User: Which surface of the target does this binder cover? The target is the iron donor protein CyaY from Myxococcota, and the binder is a 64-residue minibinder.

Target sequence: MTLALDELTEVNIALPRPGWAAVAHRLDGTKSCYEARMDEADFDRVARDELRHLEDAFAEVDPDDVEVSSSDGVLRLDLRDGTKIVINSHRAARQIWMAAVSTAWHFDPAPVTGGSWKAPKNGDELRPTLARLIEQRIGLALAL

Starting binder: SPSRYSRAEQQEVLRRLTRIHSRIRDYLIREYGGSEDERVRDAAEEIMSAGFILIVKVLTVLSQ

Modelled complex:
Amino acid sequence: MTLALDELTEVNIALPRPGWAAVAHRLDGTKSCYEARMDEADFDRVARDELRHLEDAFAEVDPDDVEVSSSDGVLRLDLRDGTKIVINSHRAARQIWMAAVSTAWHFDPAPVTGGSWKAPKNGDELRPTLARLIEQRIGLALAL
Amino acid sequence: SPSRYSRAEQQEVLRRLTRIHSRIRDYLIREYGGSEDERVRDAAEEIMSAGFILIVKVLTVLSQ
Repeated sequence: MTLALDELTEVNIALPRPGWAAVAHRLDGTKSCYEARMDEADFDRVARDELRHLEDAFAEVDPDDVEVSSSDGVLRLDLRDGTKIVINSHRAARQIWMAAVSTAWHFDPAPVTGGSWKAPKNGDELRPTLARLIEQRIGLALAL
Repeated sequence: SPSRYSRAEQQEVLRRLTRIHSRIRDYLIREYGGSEDERVRDAAEEIMSAGFILIVKVLTVLSQ
């Protein structure tokens, strides 16, 4: 039994671009973004390194406590209480996103924030937040 | 009780949903990320956060 996800994945969800408005607004937004934004290749490298670091750390954890899976740059953690945590990179946003239960975090890259992947909204840092979430859920203390 | 999806099936659904989410996110960032109106920028981000959370909920259901 296969869902029709192939059709959804192949459907062009990108709406037609407004030609004139897109040109005008990009000029203004481009100026602002260039001074604040990490280039794409540097972002890909540091995001890949962070996801690999996390994957390596969880590979040393008993899979009965936390099972780690990775595919196409998406990291999945299965906690023994049934909790799922999903982490992936979003190149266009220059962020790593993490979600668990009913909460999502958007982290800016460590080189941009001065040393940690950090959520601009509230200052949460990726590794301590993830460690705290796991400890809260299953009582396992991890150094990430 | 109903059969659960295999782990491979769960991973394929996760892969497809995250690809769809990324395409919607890229569209929203492109069209609304530079808006002068903070409410528009905030709404686009809220939609994407809600979508990502929904993916985790779908995964949870498939794994039961």

Advisor: It covers a face of the target's β-sheet and the neighbouring helices and loops, using two helices of its own. All structures and outcomes here are computed, and none has been tested experimentally. Each step edits the best binder so far, called the parent, and is compared with it.

User: Binder Glu36, in the loop between the helices, has no steady contact with the target. Which way does Glu36Pro move predicted binding?

Advisor: Neither way, and the parent stays. Proline makes no steady contact either, and the loop seems to tolerate its rigidity.

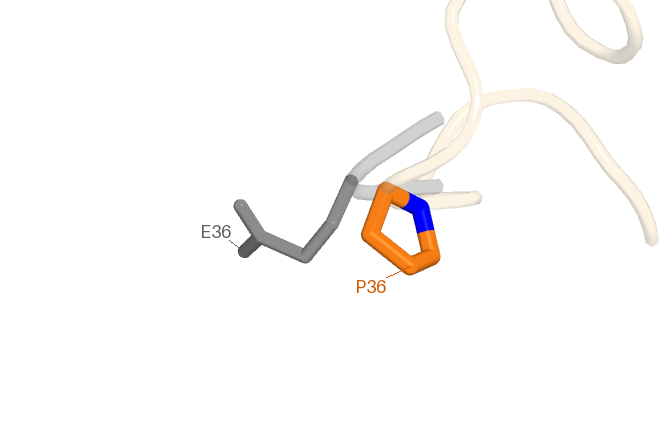
Glu36Pro, with the old side chain gray and the new one orange; target residues, blue in the close-ups, are too distant to appear here. The close-ups each come from a single predicted structure, whose polar contacts are dashed; the text follows the consensus of the predictions, so the two can differ.

User: Binder Val56, in the second helix, rests against target Lys84, Val86 and Ala99. Is Val56Tyr predicted to bind worse?

Advisor: Yes, far worse, and it is dropped. No reliable binding arrangement emerges. The aromatic ring is probably too large for the space valine fills against the sheet.

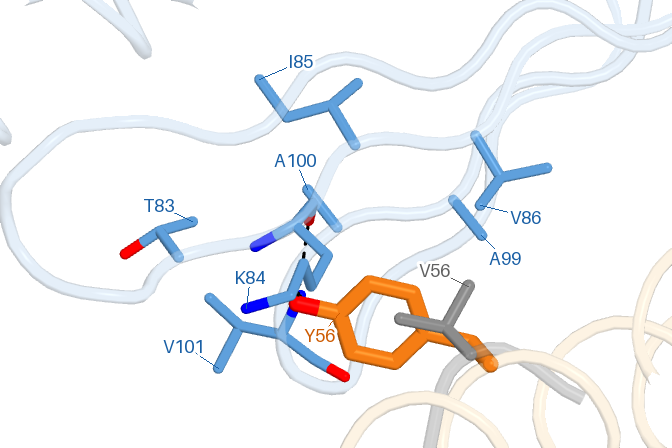
Val56Tyr near target Lys84, Val86 and Ala99.

User: Binder Arg7, early in the first helix, forms salt bridges with target Glu67 and Asp78 and a hydrogen bond with Ser69, close to the like-charged Arg76. Would Arg7Asn help or hurt the modelled interaction?

Advisor: Hurt, so arginine stays. Asparagine only grazes target Arg76, and binder Arg16 and Ile20 lose packing against the target's first helix. The shorter side chain probably cannot reach arginine's partners.

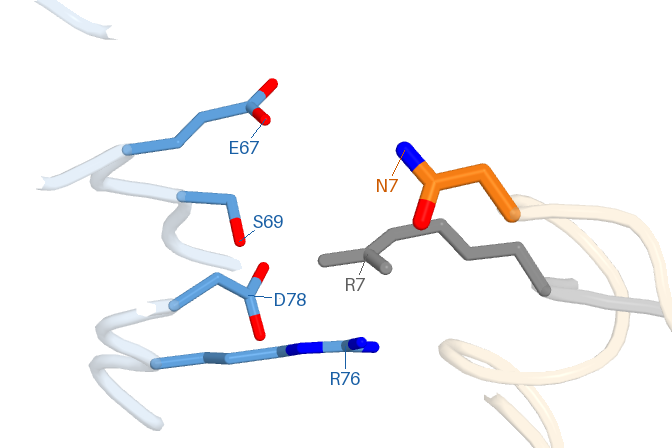
Arg7Asn with target Glu67, Ser69, Arg76 and Asp78.

User: Binder Leu59, late in the second helix, lies against target Arg76 and Lys84. Is Leu59Gln a poorer binder than the parent in the prediction?

Advisor: Yes, much poorer, and it is discarded. The binder has no dependable placement. Although arginine and lysine have charged tips, their stems are hydrocarbon, which likely suits leucine better than a polar amide.

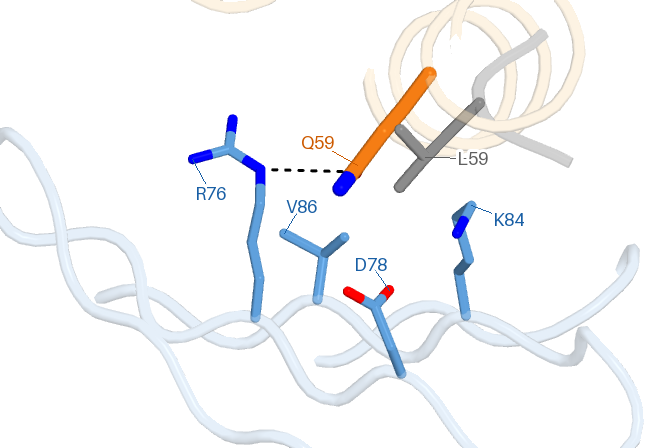
Leu59Gln beside target Arg76, Asp78, Lys84 and Val86.

User: Binder Ser22, in the first helix, just brushes target His90. In which direction does Ser22Phe take computed binding?

Advisor: Downward, so serine remains. The new ring and binder His21 both settle against target His90, but binder Leu14 loses contact with target Val86. The added bulk may disturb how the helix sits on the sheet.

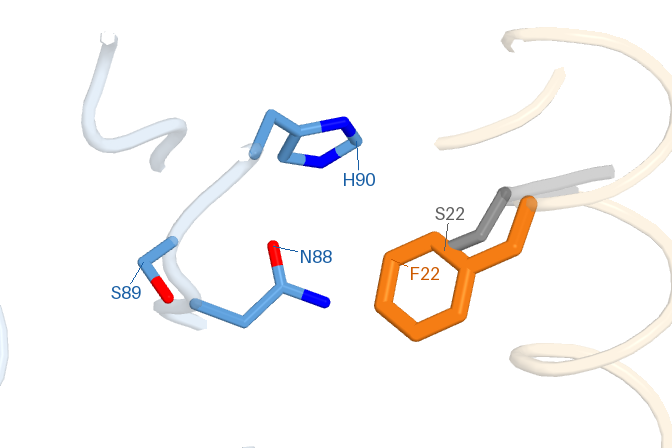
Ser22Phe near target Asn88, Ser89 and His90.

User: Binder Phe52, in the second helix, nestles among target Val86, Asn88, Trp97, Met98 and Ala99. Is Phe52Tyr expected to bind worse?

Advisor: Yes, worse, and the parent is unchanged. Tyrosine keeps that packing and adds hydrogen bonds to target Asn88 and to the backbone of Val86, Asn88 and Trp97. The contacts alone do not explain the decline; perhaps burying a hydroxyl costs more than those bonds repay.

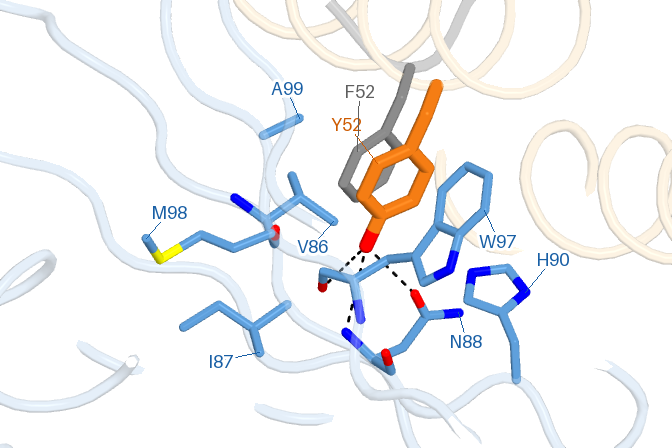
Phe52Tyr among target Val86, Asn88, Trp97, Met98 and Ala99.

User: Back to binder Leu59, against target Arg76 and Lys84. Does Leu59Tyr help or hurt predicted binding?

Advisor: It hurts badly and is not kept. Tyrosine touches the same pair, but binder Gln10 loses its hold on target Arg76, and binder Arg7 its bond to target Ser69. New packing on target Leu5 and Trp20 does not compensate. With the glutamine result, this suggests that both size and nonpolar character matter here.

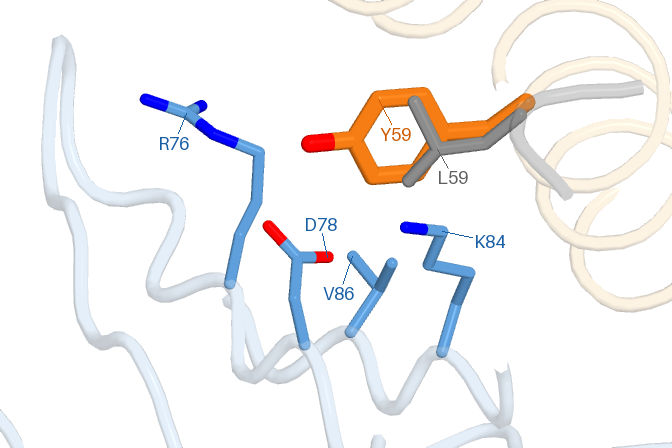
Leu59Tyr beside target Arg76, Asp78, Lys84 and Val86.

User: Binder Glu45, in the second helix, touches and hydrogen-bonds to target His106. Is Glu45Thr a poorer predicted binder than the parent?

Advisor: No, about equivalent, so the parent stands. Threonine hardly reaches the histidine. Elsewhere, binder Tyr27 bonds to the backbone of target Pro16 and binder Tyr32 meets target Trp20, while binder Gln10 loses packing on target Arg76. The glutamate's hydrogen bond appears dispensable.

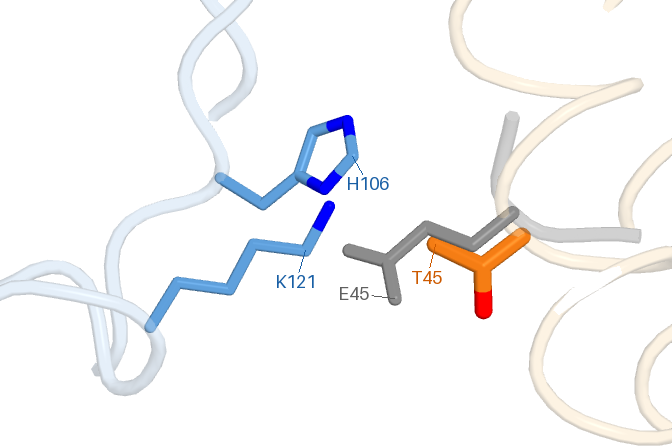
Glu45Thr near target His106 and Lys121.

User: Consider binder Arg7 again, with its links to target Glu67, Ser69 and Asp78. Which way does modelled binding go with Arg7Tyr?

Advisor: There is no clear change, and arginine is retained. Tyrosine gives up the salt bridges but still bonds to target Ser69 and leans on Arg76. Since asparagine falls short, reach and hydrogen bonding may matter more than positive charge.

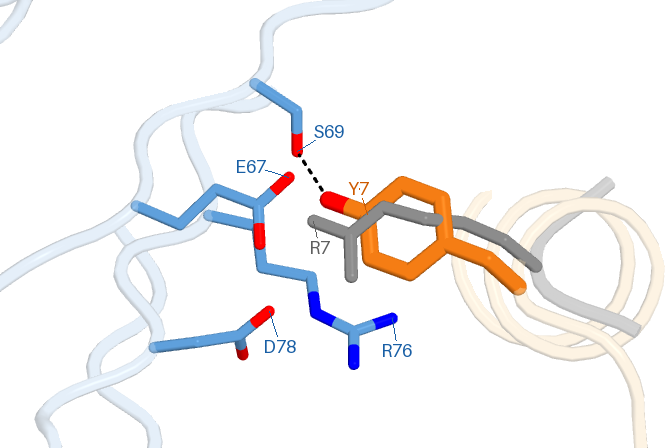
Arg7Tyr with target Glu67, Ser69, Arg76 and Asp78.

User: Binder Ser49, in the second helix, hydrogen-bonds to target His106. Is Ser49Asp predicted to bind worse?

Advisor: No, better, and it becomes the parent. Aspartate keeps the bond to target His106 and adds packing against Ala104. Its carboxylate may be a better partner for the histidine, while the slightly larger side chain fills more of the gap.

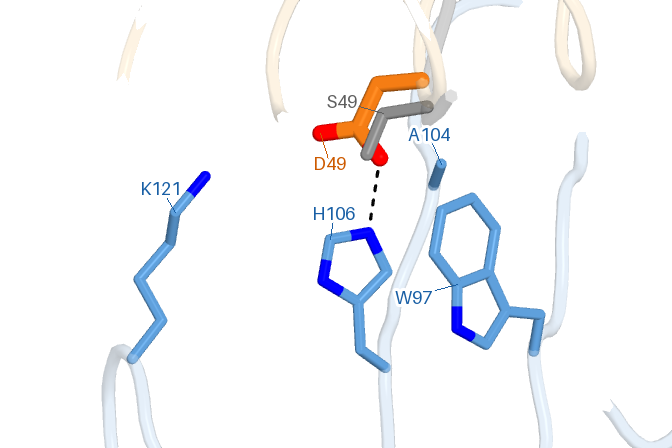
Ser49Asp with target Trp97, Ala104, His106 and Lys121.

User: In this parent, binder Glu45 still touches and bonds to target His106. Would Glu45Met help or hurt the computed interaction?

Advisor: Neither, really, so glutamate stays. Methionine trades the hydrogen bond for packing on target Trp97 and still touches His106. As threonine is also tolerated, this position seems undemanding.

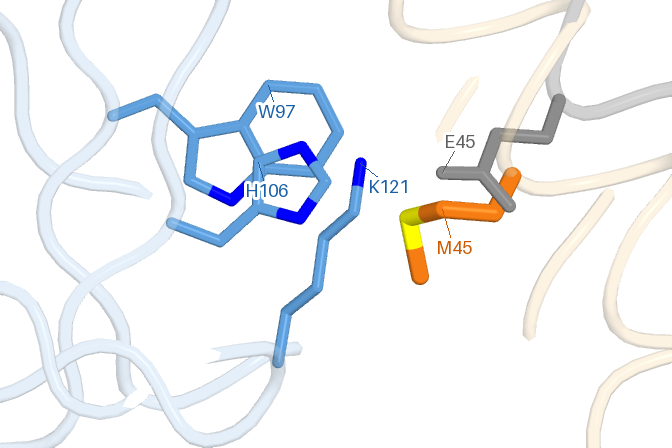
Glu45Met near target Trp97, His106 and Lys121.

User: Binder Arg16, in the first helix, lies against target Leu5, Asp6 and Thr9, forming a salt bridge with Asp6. Is Arg16Ala a poorer binder than the parent, as modelled?

Advisor: No, an equivalent one, and it is not carried forward. Alanine has no lasting contact, the binder shifts, and binder Arg15 gains a salt bridge with target Asp72. That new pairing may offset the lost one.

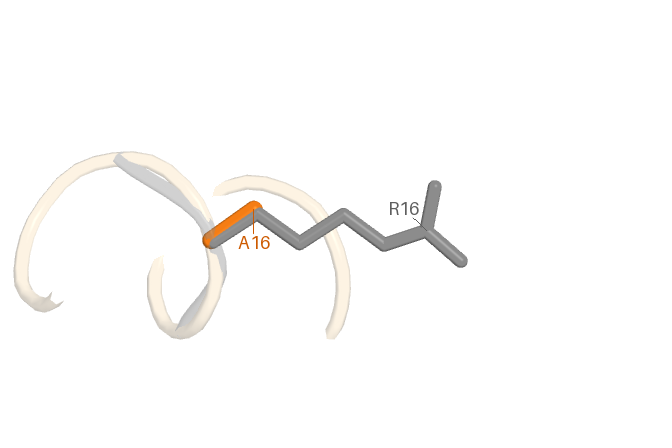
Arg16Ala, with the old binder overlaid on the new pose and no target residue near enough to draw.

User: Binder Leu14, in the first helix, sits on target Val74, Arg76 and Val86. In which direction does Leu14Ile send predicted binding?

Advisor: Downward, so leucine stays. Isoleucine only skims target Val74, and a new salt bridge between binder Glu45 and target Lys121 does not make up for it. Branching closer to the backbone probably gives the wrong shape for this patch, despite the identical size.

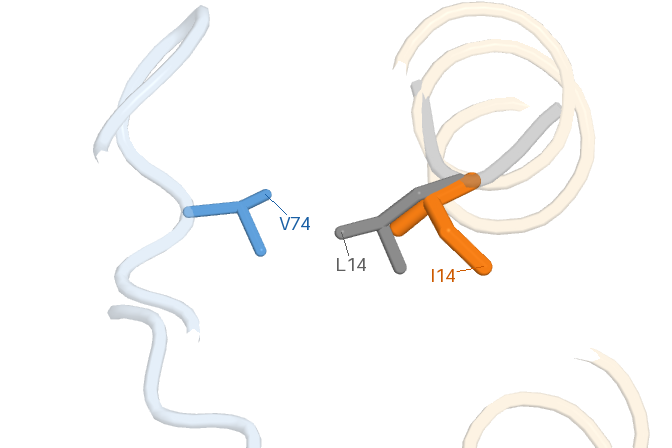
Leu14Ile near target Val74, with the old binder overlaid on the new pose.

User: Binder Thr18, one turn along that helix, touches target Val74. Is Thr18Arg expected to bind worse?

Advisor: Yes, far worse, and it is rejected. Arginine still touches target Val74, but the binder moves, and its Leu14 comes away from target Val74, Arg76 and Val86. The long, charged side chain likely pushes the helix out of position.

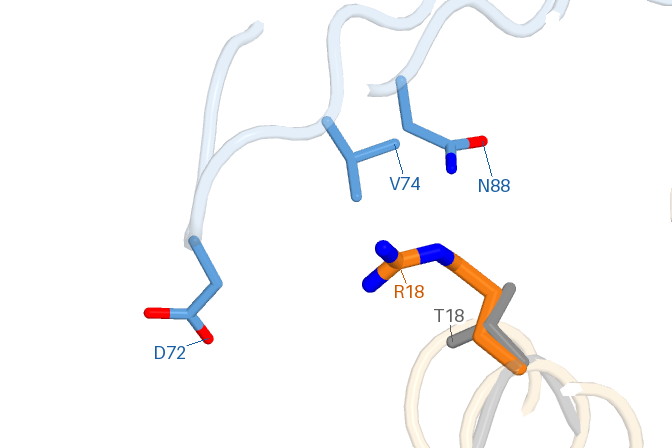
Thr18Arg near target Asp72, Val74 and Asn88, with the old binder overlaid on the new pose.

User: What about Leu59Glu, where the binder's leucine meets target Arg76 and Lys84? Would it help or hurt in the prediction?

Advisor: Hurt, severely, so leucine remains. No trustworthy arrangement of the complex results, although opposite charges might seem a natural match. All three replacements at this position point to a need for compact, nonpolar packing against those side chains' stems.

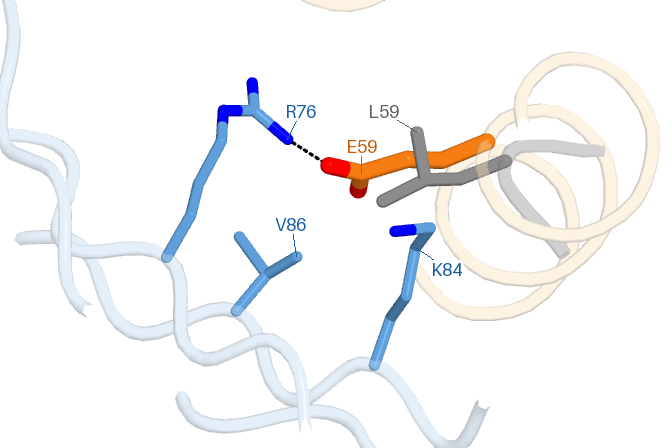
Leu59Glu beside target Arg76, Lys84 and Val86.

User: Returning to binder Val56, against target Lys84, Val86 and Ala99, is Val56Phe a poorer predicted binder than the parent?

Advisor: Yes, much poorer, and valine stays. As with tyrosine, the binder's placement is uncertain. Phenylalanine lacks the hydroxyl, so ring bulk is the likely problem in both.

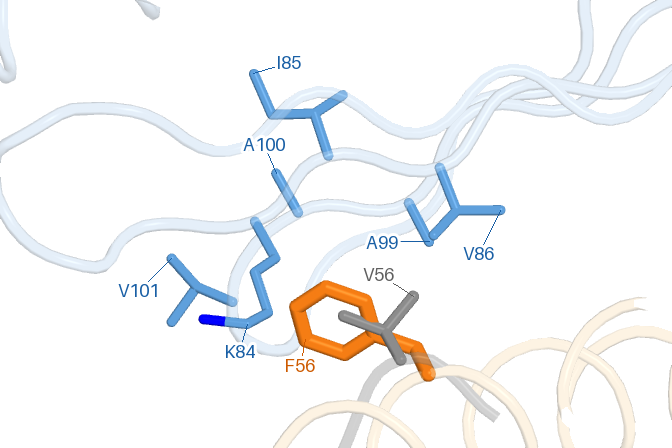
Val56Phe near target Lys84, Val86 and Ala99.

User: Binder Glu31, near the end of the first helix, touches target Pro18. Which way does Glu31Leu move computed binding?

Advisor: Neither way, and the parent holds. Leucine has no persistent target contact, which suggests that this touch at the rim contributes little.

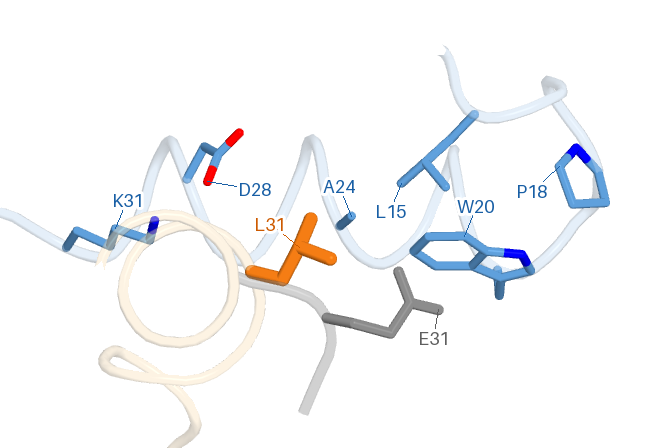
Glu31Leu near target Leu15, Pro18 and Trp20.

User: Binder Ile29, also in the first helix, rests on target Trp20 and Ala93. Is Ile29Tyr predicted to bind worse?

Advisor: No, better, and it becomes the parent. Tyrosine leaves target Trp20, lies against His90, Ala92 and Ala93, and hydrogen-bonds to Arg37. Binder Arg25 also gains bonds to target Asn88 and the Ser89 backbone, and binder Glu45 pairs with target Lys121. This site seems to offer both room for a ring and a partner for its hydroxyl.

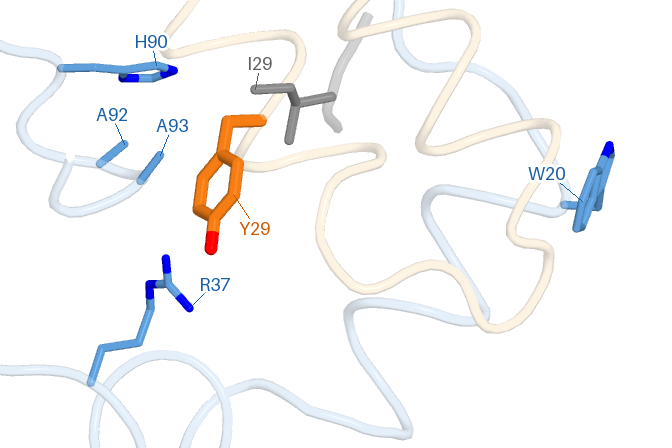
Ile29Tyr with target Trp20, Arg37, His90, Ala92 and Ala93.

User: Which design is best overall?

Advisor: The one carrying Ser49Asp/Ile29Tyr. It is predicted to bind far better than the start, with a confidently modelled interface.

Final binder: SPSRYSRAEQQEVLRRLTRIHSRIRDYLYREYGGSEDERVRDAAEEIMDAGFILIVKVLTVLSQ

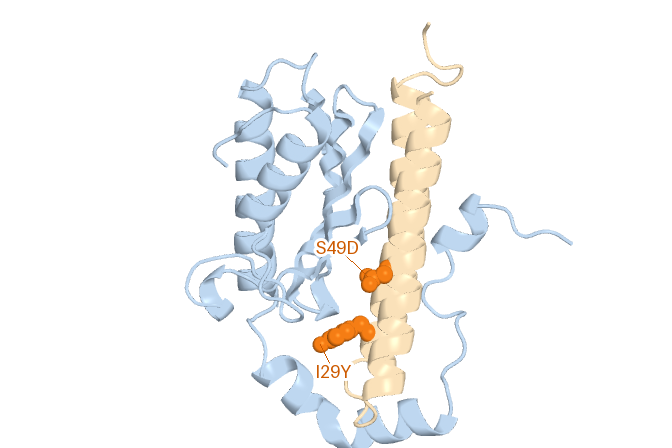
The whole final complex, with the target pale blue, the binder pale orange and the side chains changed by Ser49Asp/Ile29Tyr as orange spheres.

User: What does this target want from a binder?

Advisor: The predictions favor a closely fitted nonpolar core over the target's sheet: binder Leu14 on target Val74, Arg76 and Val86; binder Phe52 between target Val86 and Trp97; binder Val56 by target Ala99; and binder Leu59 against target Arg76 and Lys84.

Around that core, they favor aspartate at binder position 49 for target His106, tyrosine at 29 for target Arg37 and His90, and a long hydrogen-bonding side chain at 7 for target Ser69. Binder positions 16, 31, 36 and 45 tolerate the replacements tried.

They disfavor bulk at binder positions 18, 22 and 56, isoleucine at 14, an added hydroxyl at 52, and polar or aromatic replacements at 59. On this surface, extra contacts appear worthwhile only when the core keeps its snug, nonpolar fit.